Side-chain choices in a minibinder against secretion system apparatus protein B

The target, secretion system apparatus protein B from Enterobacterales, was represented by this sequence: MLNKLKKIPLLGDVHISSADGTVLMKTEGRAARGYLCTHSFVLAIFIDTLENFPQEAVRYITLLLAGCPGIHDYSLQLSSEGGGLCCYYDKNMTAEIMAAEIEKHLALTRYLASRLSCYQRYDRRGNDEVK

The starting design was a 71-residue minibinder: PTPSDQLNQLYLDHATAGVTDVAAKKRIIRETEELIRDNEHDGAVDPQLVKIMRNFLGAVQRHLNKLEPVN

Modelled complex:
Amino acid sequence: MLNKLKKIPLLGDVHISSADGTVLMKTEGRAARGYLCTHSFVLAIFIDTLENFPQEAVRYITLLLAGCPGIHDYSLQLSSEGGGLCCYYDKNMTAEIMAAEIEKHLALTRYLASRLSCYQRYDRRGNDEVK
Amino acid sequence: PTPSDQLNQLYLDHATAGVTDVAAKKRIIRETEELIRDNEHDGAVDPQLVKIMRNFLGAVQRHLNKLEPVN
């Protein structure tokens, strides 16, 4: 798996974390973390910091991902490092197919980051809205 | 707490669980199934909210299956 990821031009700085054995990398300036599982590889691409994920934003993103058939295999993950977009990859995927899927994954990550910023500006900031 | 509040907590539980945490996913599935059962025949509960609960259940089940395929 690690050698396959190193062949993907979109991914930079691919290495194993000595702390927990996860795969650390960057993609177009975004931090990313890979999880090596028995049957799959799970990739999380950083969206934004935790302060930008109140419960309303988590609900919005979860409903969006669950409701759209083309993206229902993505999930939101929150950690001390921030909020990330996760997807499951077949371990038998070629590097070429995986690169194409990661491009879609990254595009969705950028979309969510943009929507999250816009959502917080008008909805979460409490501009005359009572909670 | 309302059924909507309970569902929102399950969203947070799923988002904050470890990416590969099979036990958490199984628990969230059980609790979501209970939430659906408790509300699907309640005339005071918006049917659209129950549909959203089922969509979420399906999503978590698909994620679990990718971590732990069942023969």

The site on the target combined a helix carrying R59, T62, L63 and A66, strands carrying Y35, Q77, L78 and Y88, and loops around S40 and H72. The binder met this surface with its first and third helices and with loop residues. Nothing was measured at the bench: all structures and effects described here came from a model that predicts structure. Each candidate was compared with the parent sequence, meaning the best design up to that point.

The first candidate carried A15L, in the binder's first helix, and the modelled interface deteriorated sharply. Alanine had rested against target L78, with hydrogen bonds from its backbone to target Q77 and the L78 backbone. With leucine, the binder could no longer be placed reliably. Backbone hydrogen bonds need a close approach, so there was probably no room for the larger side chain.

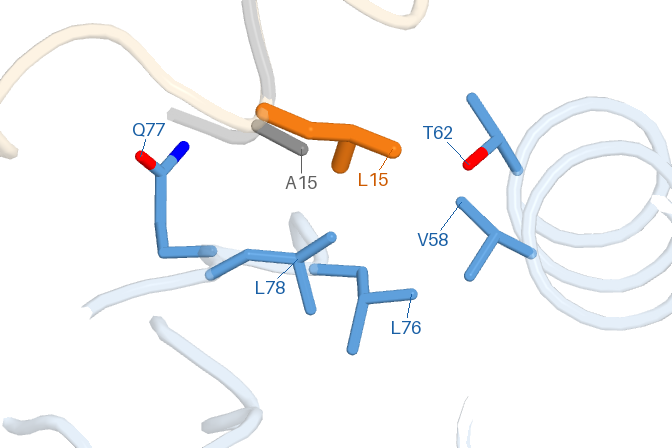
Binder mutation A15L, with the old side chain in gray, the new one in orange, and target V58, T62, L76, Q77 and L78 in blue. The close-ups each come from a single predicted structure, whose polar contacts are dashed; some don't hold up in repeat predictions, and the text doesn't count them.

Y11G, a turn earlier in the same helix, left the modelled interface about the same. Tyrosine had lain against target T62 and L63, whereas glycine only grazed T62. That a whole aromatic ring could go with so little effect suggested it had brought little net benefit. The parent sequence stayed as it was.

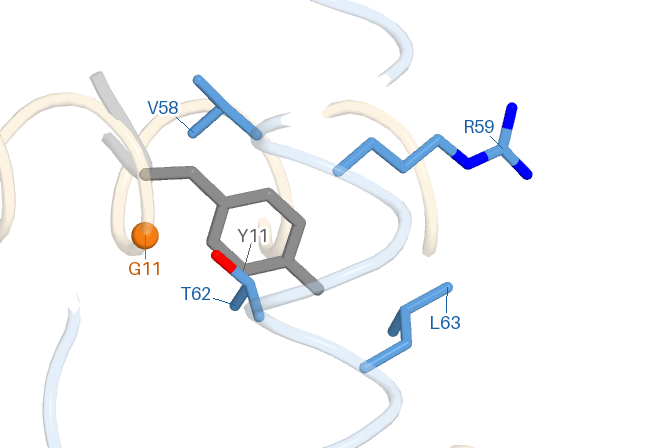
Binder mutation Y11G beside target V58, R59, T62 and L63.

With Y11L, the modelled interface improved greatly, and this candidate became the parent sequence. Leucine kept the contacts with target T62 and L63 and also reached R59. In the binder's third helix, N55 now met target G67, and A59 met target A66. A plausible reading is that leucine supplied the nonpolar packing that glycine lacked, while letting the binder sit closer than bulky tyrosine had.

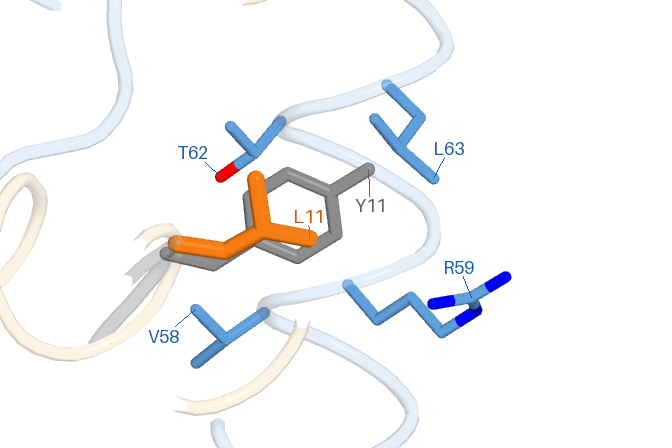
Binder mutation Y11L beside target V58, R59, T62 and L63.

A59G, in the third helix, caused a large deterioration in the modelled interface and was dropped. Alanine's methyl group had pressed against target A66, but glycine made no lasting contact with the target. Glycine also favors helices much less than alanine does, so the mutation may have cost both a snug fit and local stability.

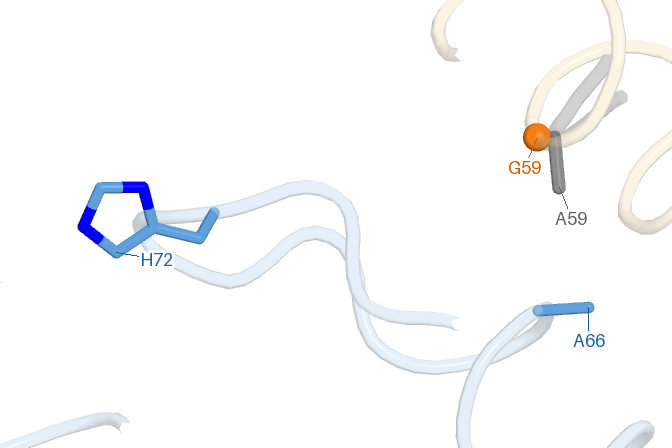
Binder mutation A59G with target A66 and H72.

Next came I52D, earlier in the third helix, which improved the modelled interface and joined Y11L in the parent sequence. Aspartate leaned on target L63 as isoleucine had, while binder H63 lost a contact with target S75. These contacts did not explain the gain. The negative charge may have suited nearby target R59, although no salt bridge appeared.

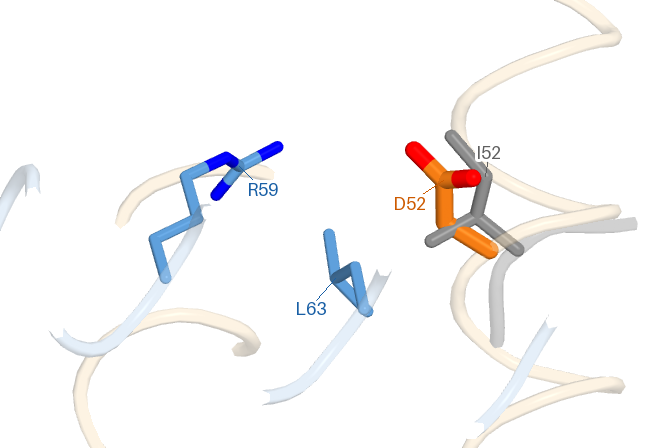
Binder mutation I52D with target R59 and L63.

The modelled interface held steady with G18P, in the loop after the first helix. Glycine and proline both just brushed target Q77. Proline restricts the backbone far more than glycine, but the loop apparently accommodated it. The mutation was not kept.

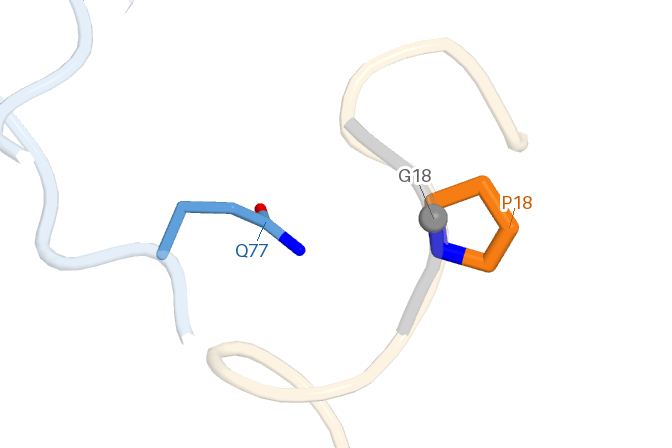
Binder mutation G18P near target Q77.

When L12P was introduced into the first helix, the modelled interface deteriorated, so leucine stayed. In the parent sequence it had only skimmed target V58 and L78, and proline still skimmed V58. Elsewhere, binder L11 lost its packing against target T62, and binder T20 lost target Y35. Binder H63 gave up a hydrogen bond to the target H72 backbone and touched S75 instead. Proline lacks the amide hydrogen that helices rely on, so a distorted helix may have shifted these other residues.

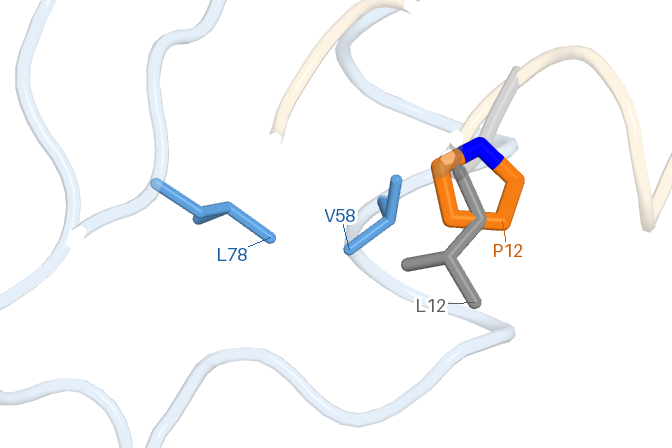
Binder mutation L12P alongside target V58 and L78.

R62H, in the third helix, made no appreciable difference to the modelled interface and was set aside. Arginine had packed against and hydrogen-bonded to target H72 while forming a salt bridge with D73. Histidine touched both target residues and hydrogen-bonded to D73, which seemed an adequate exchange.

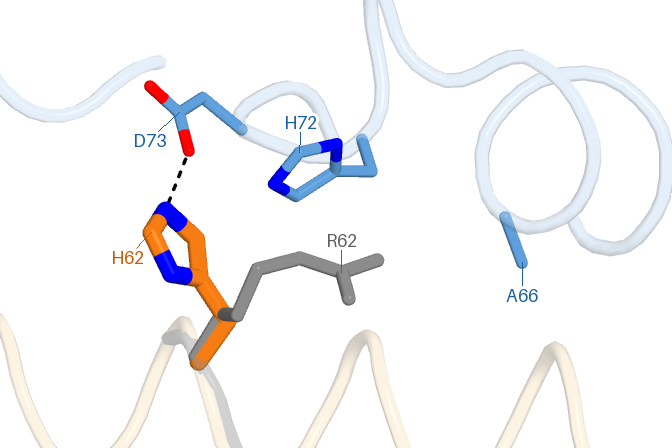
Binder mutation R62H with target A66, H72 and D73.

The candidate with H14R, in the first helix, had a modelled interface on a par with that of the parent sequence. Histidine had made only glancing contact with target S75 and Q77, while the longer arginine formed hydrogen bonds to target S75 and Y88. Such bonds can be offset by the cost of shedding water and fixing a flexible side chain, which may be why they brought no gain. Histidine was retained.

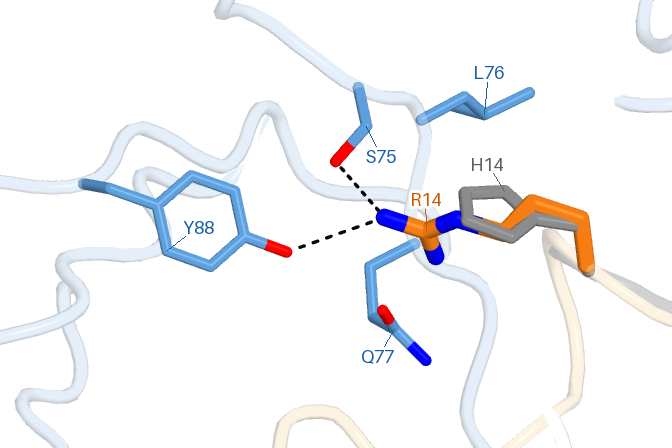
Binder mutation H14R facing target S75, L76, Q77 and Y88.

T20W, in the loop after the first helix, left the modelled interface essentially unchanged and was not adopted. Threonine had contacted target Y35 and C37, while tryptophan kept only Y35. Binder N8 gained packing against target Q55, and binder K66 gained a salt bridge with target D73. The gains and the loss may have roughly cancelled.

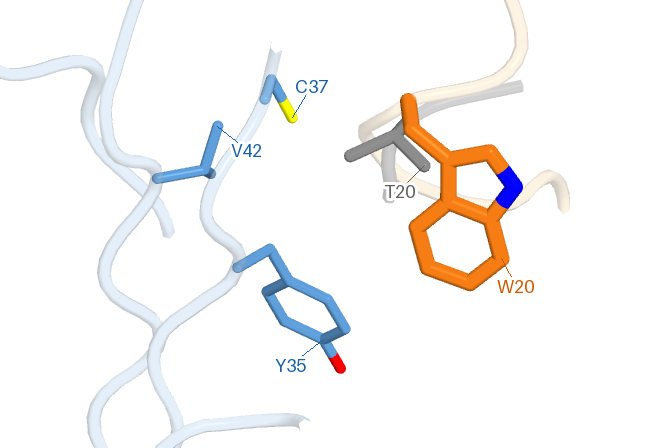
Binder mutation T20W with target Y35, C37 and V42.

With F56W, in the third helix, the modelled interface neither improved nor deteriorated noticeably. Both aromatic side chains lay against target T62, and tryptophan's larger ring system found no additional partner. The parent sequence kept phenylalanine.

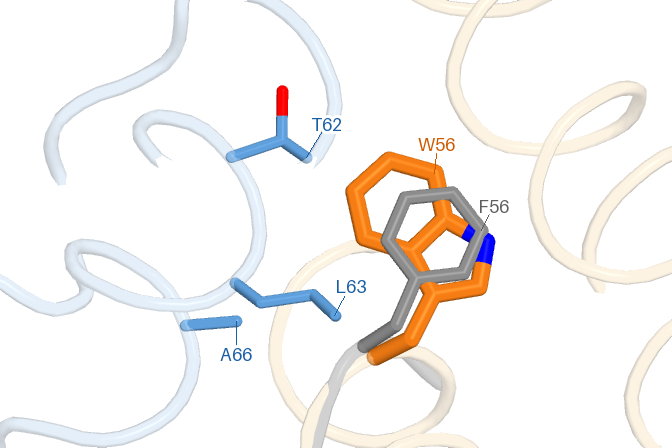
Binder mutation F56W beside target T62, L63 and A66.

S4D, near the start of the first helix, had little effect on the modelled interface and was not carried forward. Serine's hydrogen bond to target R59 became a salt bridge from aspartate. The charges were complementary, but water may have screened the pair enough to leave it no more useful than the neutral bond.

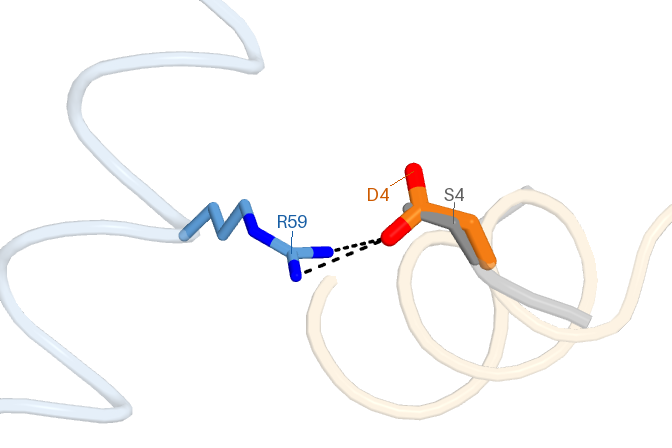
Binder mutation S4D with target R59.

The modelled interface deteriorated with A59E, in the third helix. Glutamate preserved alanine's contact with target A66 and added a hydrogen bond to its backbone, while binder H63 picked up target S75. The added contacts did not account for the decline, but fitting a long, charged side chain between closely packed helices was probably costly. Together with A59G, this pointed to a position suited to something small, nonpolar and helix-forming. Alanine remained.

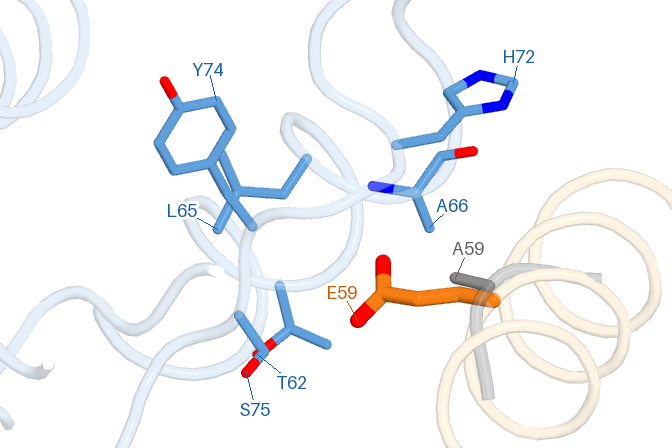
Binder mutation A59E among target T62, L65, A66, H72, Y74 and S75.

R62Q kept the modelled interface at about the same level. Glutamine still lay against target H72, though without arginine's hydrogen bond to it, and made a hydrogen bond to target D73 in place of the salt bridge. As with histidine, a polar partner for D73 seemed sufficient without a full positive charge. Arginine stayed in the parent sequence.

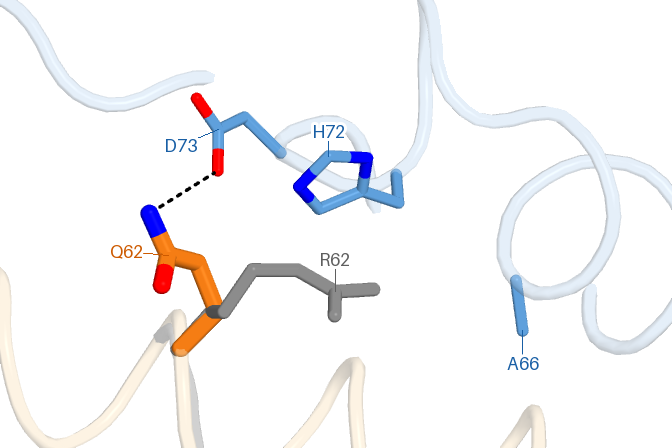
Binder mutation R62Q with target A66, H72 and D73.

Near the end of the third helix, K66Q produced no real change in the modelled interface and was left out. Lysine and glutamine both rested against target Y88 and made a backbone hydrogen bond to target S40. Neither interaction called for a charged tip, which probably explained the tolerance.

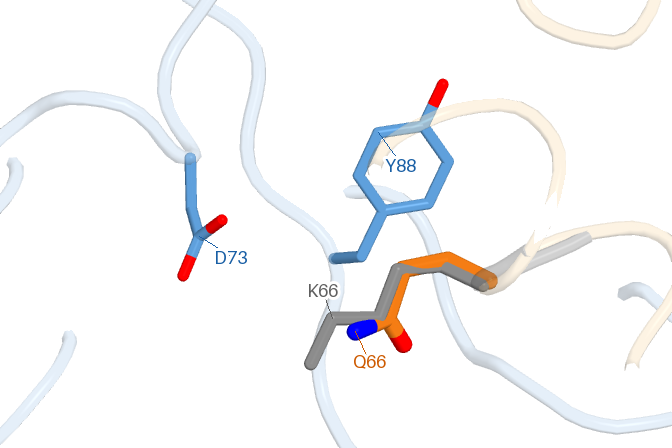
Binder mutation K66Q near target D73 and Y88.

After N55S, also in the third helix, the modelled interface was much as before. Asparagine had spanned target A66 and G67, whereas the shorter serine reached only A66. The G67 contact therefore appeared to matter little on its own. Asparagine was kept.

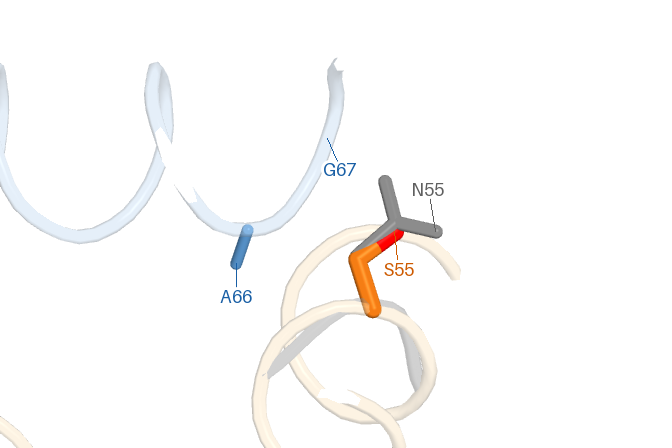
Binder mutation N55S beside target A66 and G67.

G18I left the modelled interface effectively level with that of the parent sequence and was not retained. Like glycine and proline at this loop position, isoleucine scarcely reached target Q77. Its added nonpolar surface apparently had little to settle against.

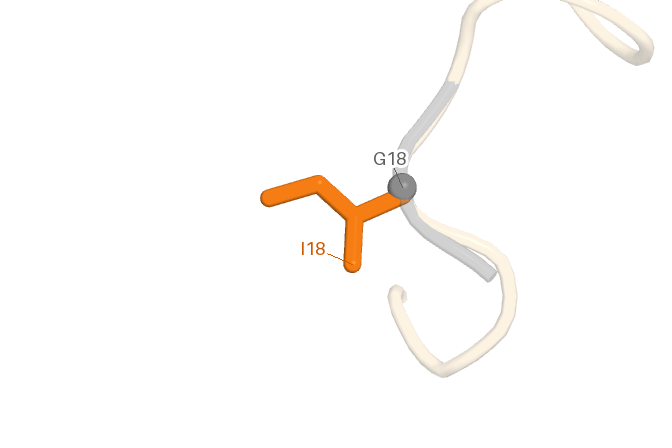
Binder mutation G18I, with no target residue close enough to be drawn.

The best design overall carried Y11L and I52D. Its modelled interface was greatly improved over the starting design's, and its placement on the target was predicted with confidence. Its sequence was: PTPSDQLNQLLLDHATAGVTDVAAKKRIIRETEELIRDNEHDGAVDPQLVKDMRNFLGAVQRHLNKLEPVN

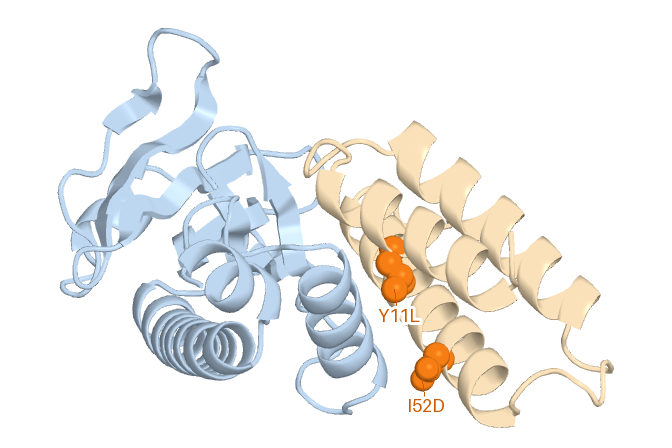
The whole final complex, with the target in pale blue, the binder in pale orange, and the side chains changed by Y11L and I52D as orange spheres.

Taken together, the predictions favored a close fit of modestly sized side chains against this target. Binder position 11 did best with leucine against target R59, T62 and L63, ahead of both tyrosine and glycine. Alanine was preferred at binder position 15, where the backbone paired with target L78, and at position 59, opposite target A66. At binder position 52, beside target L63, aspartate was favored over isoleucine, although the reason remained uncertain.

Around those positions, the modelled interface accepted either aromatic residue tried at binder position 56, against target T62. Polar side chains, charged or neutral, served about equally at binder position 4, facing target R59, and at position 62, facing target H72 and D73. Binder V19 covered target Y35, V42, Q77 and C86, while binder H63 and L67 lay against target Y88, but these were never varied, so their preferences remained untested. The substitutions tried at binder positions 14, 18, 20, 55 and 66 were tolerated without benefit.

The predictions argued against extra bulk at binder position 15, glycine or a long charged residue at 59, and proline within the first helix at 12. They also gave little reason to chase additional hydrogen bonds or salt bridges for their own sake, and favored side chains that fitted the available space and suited a helix.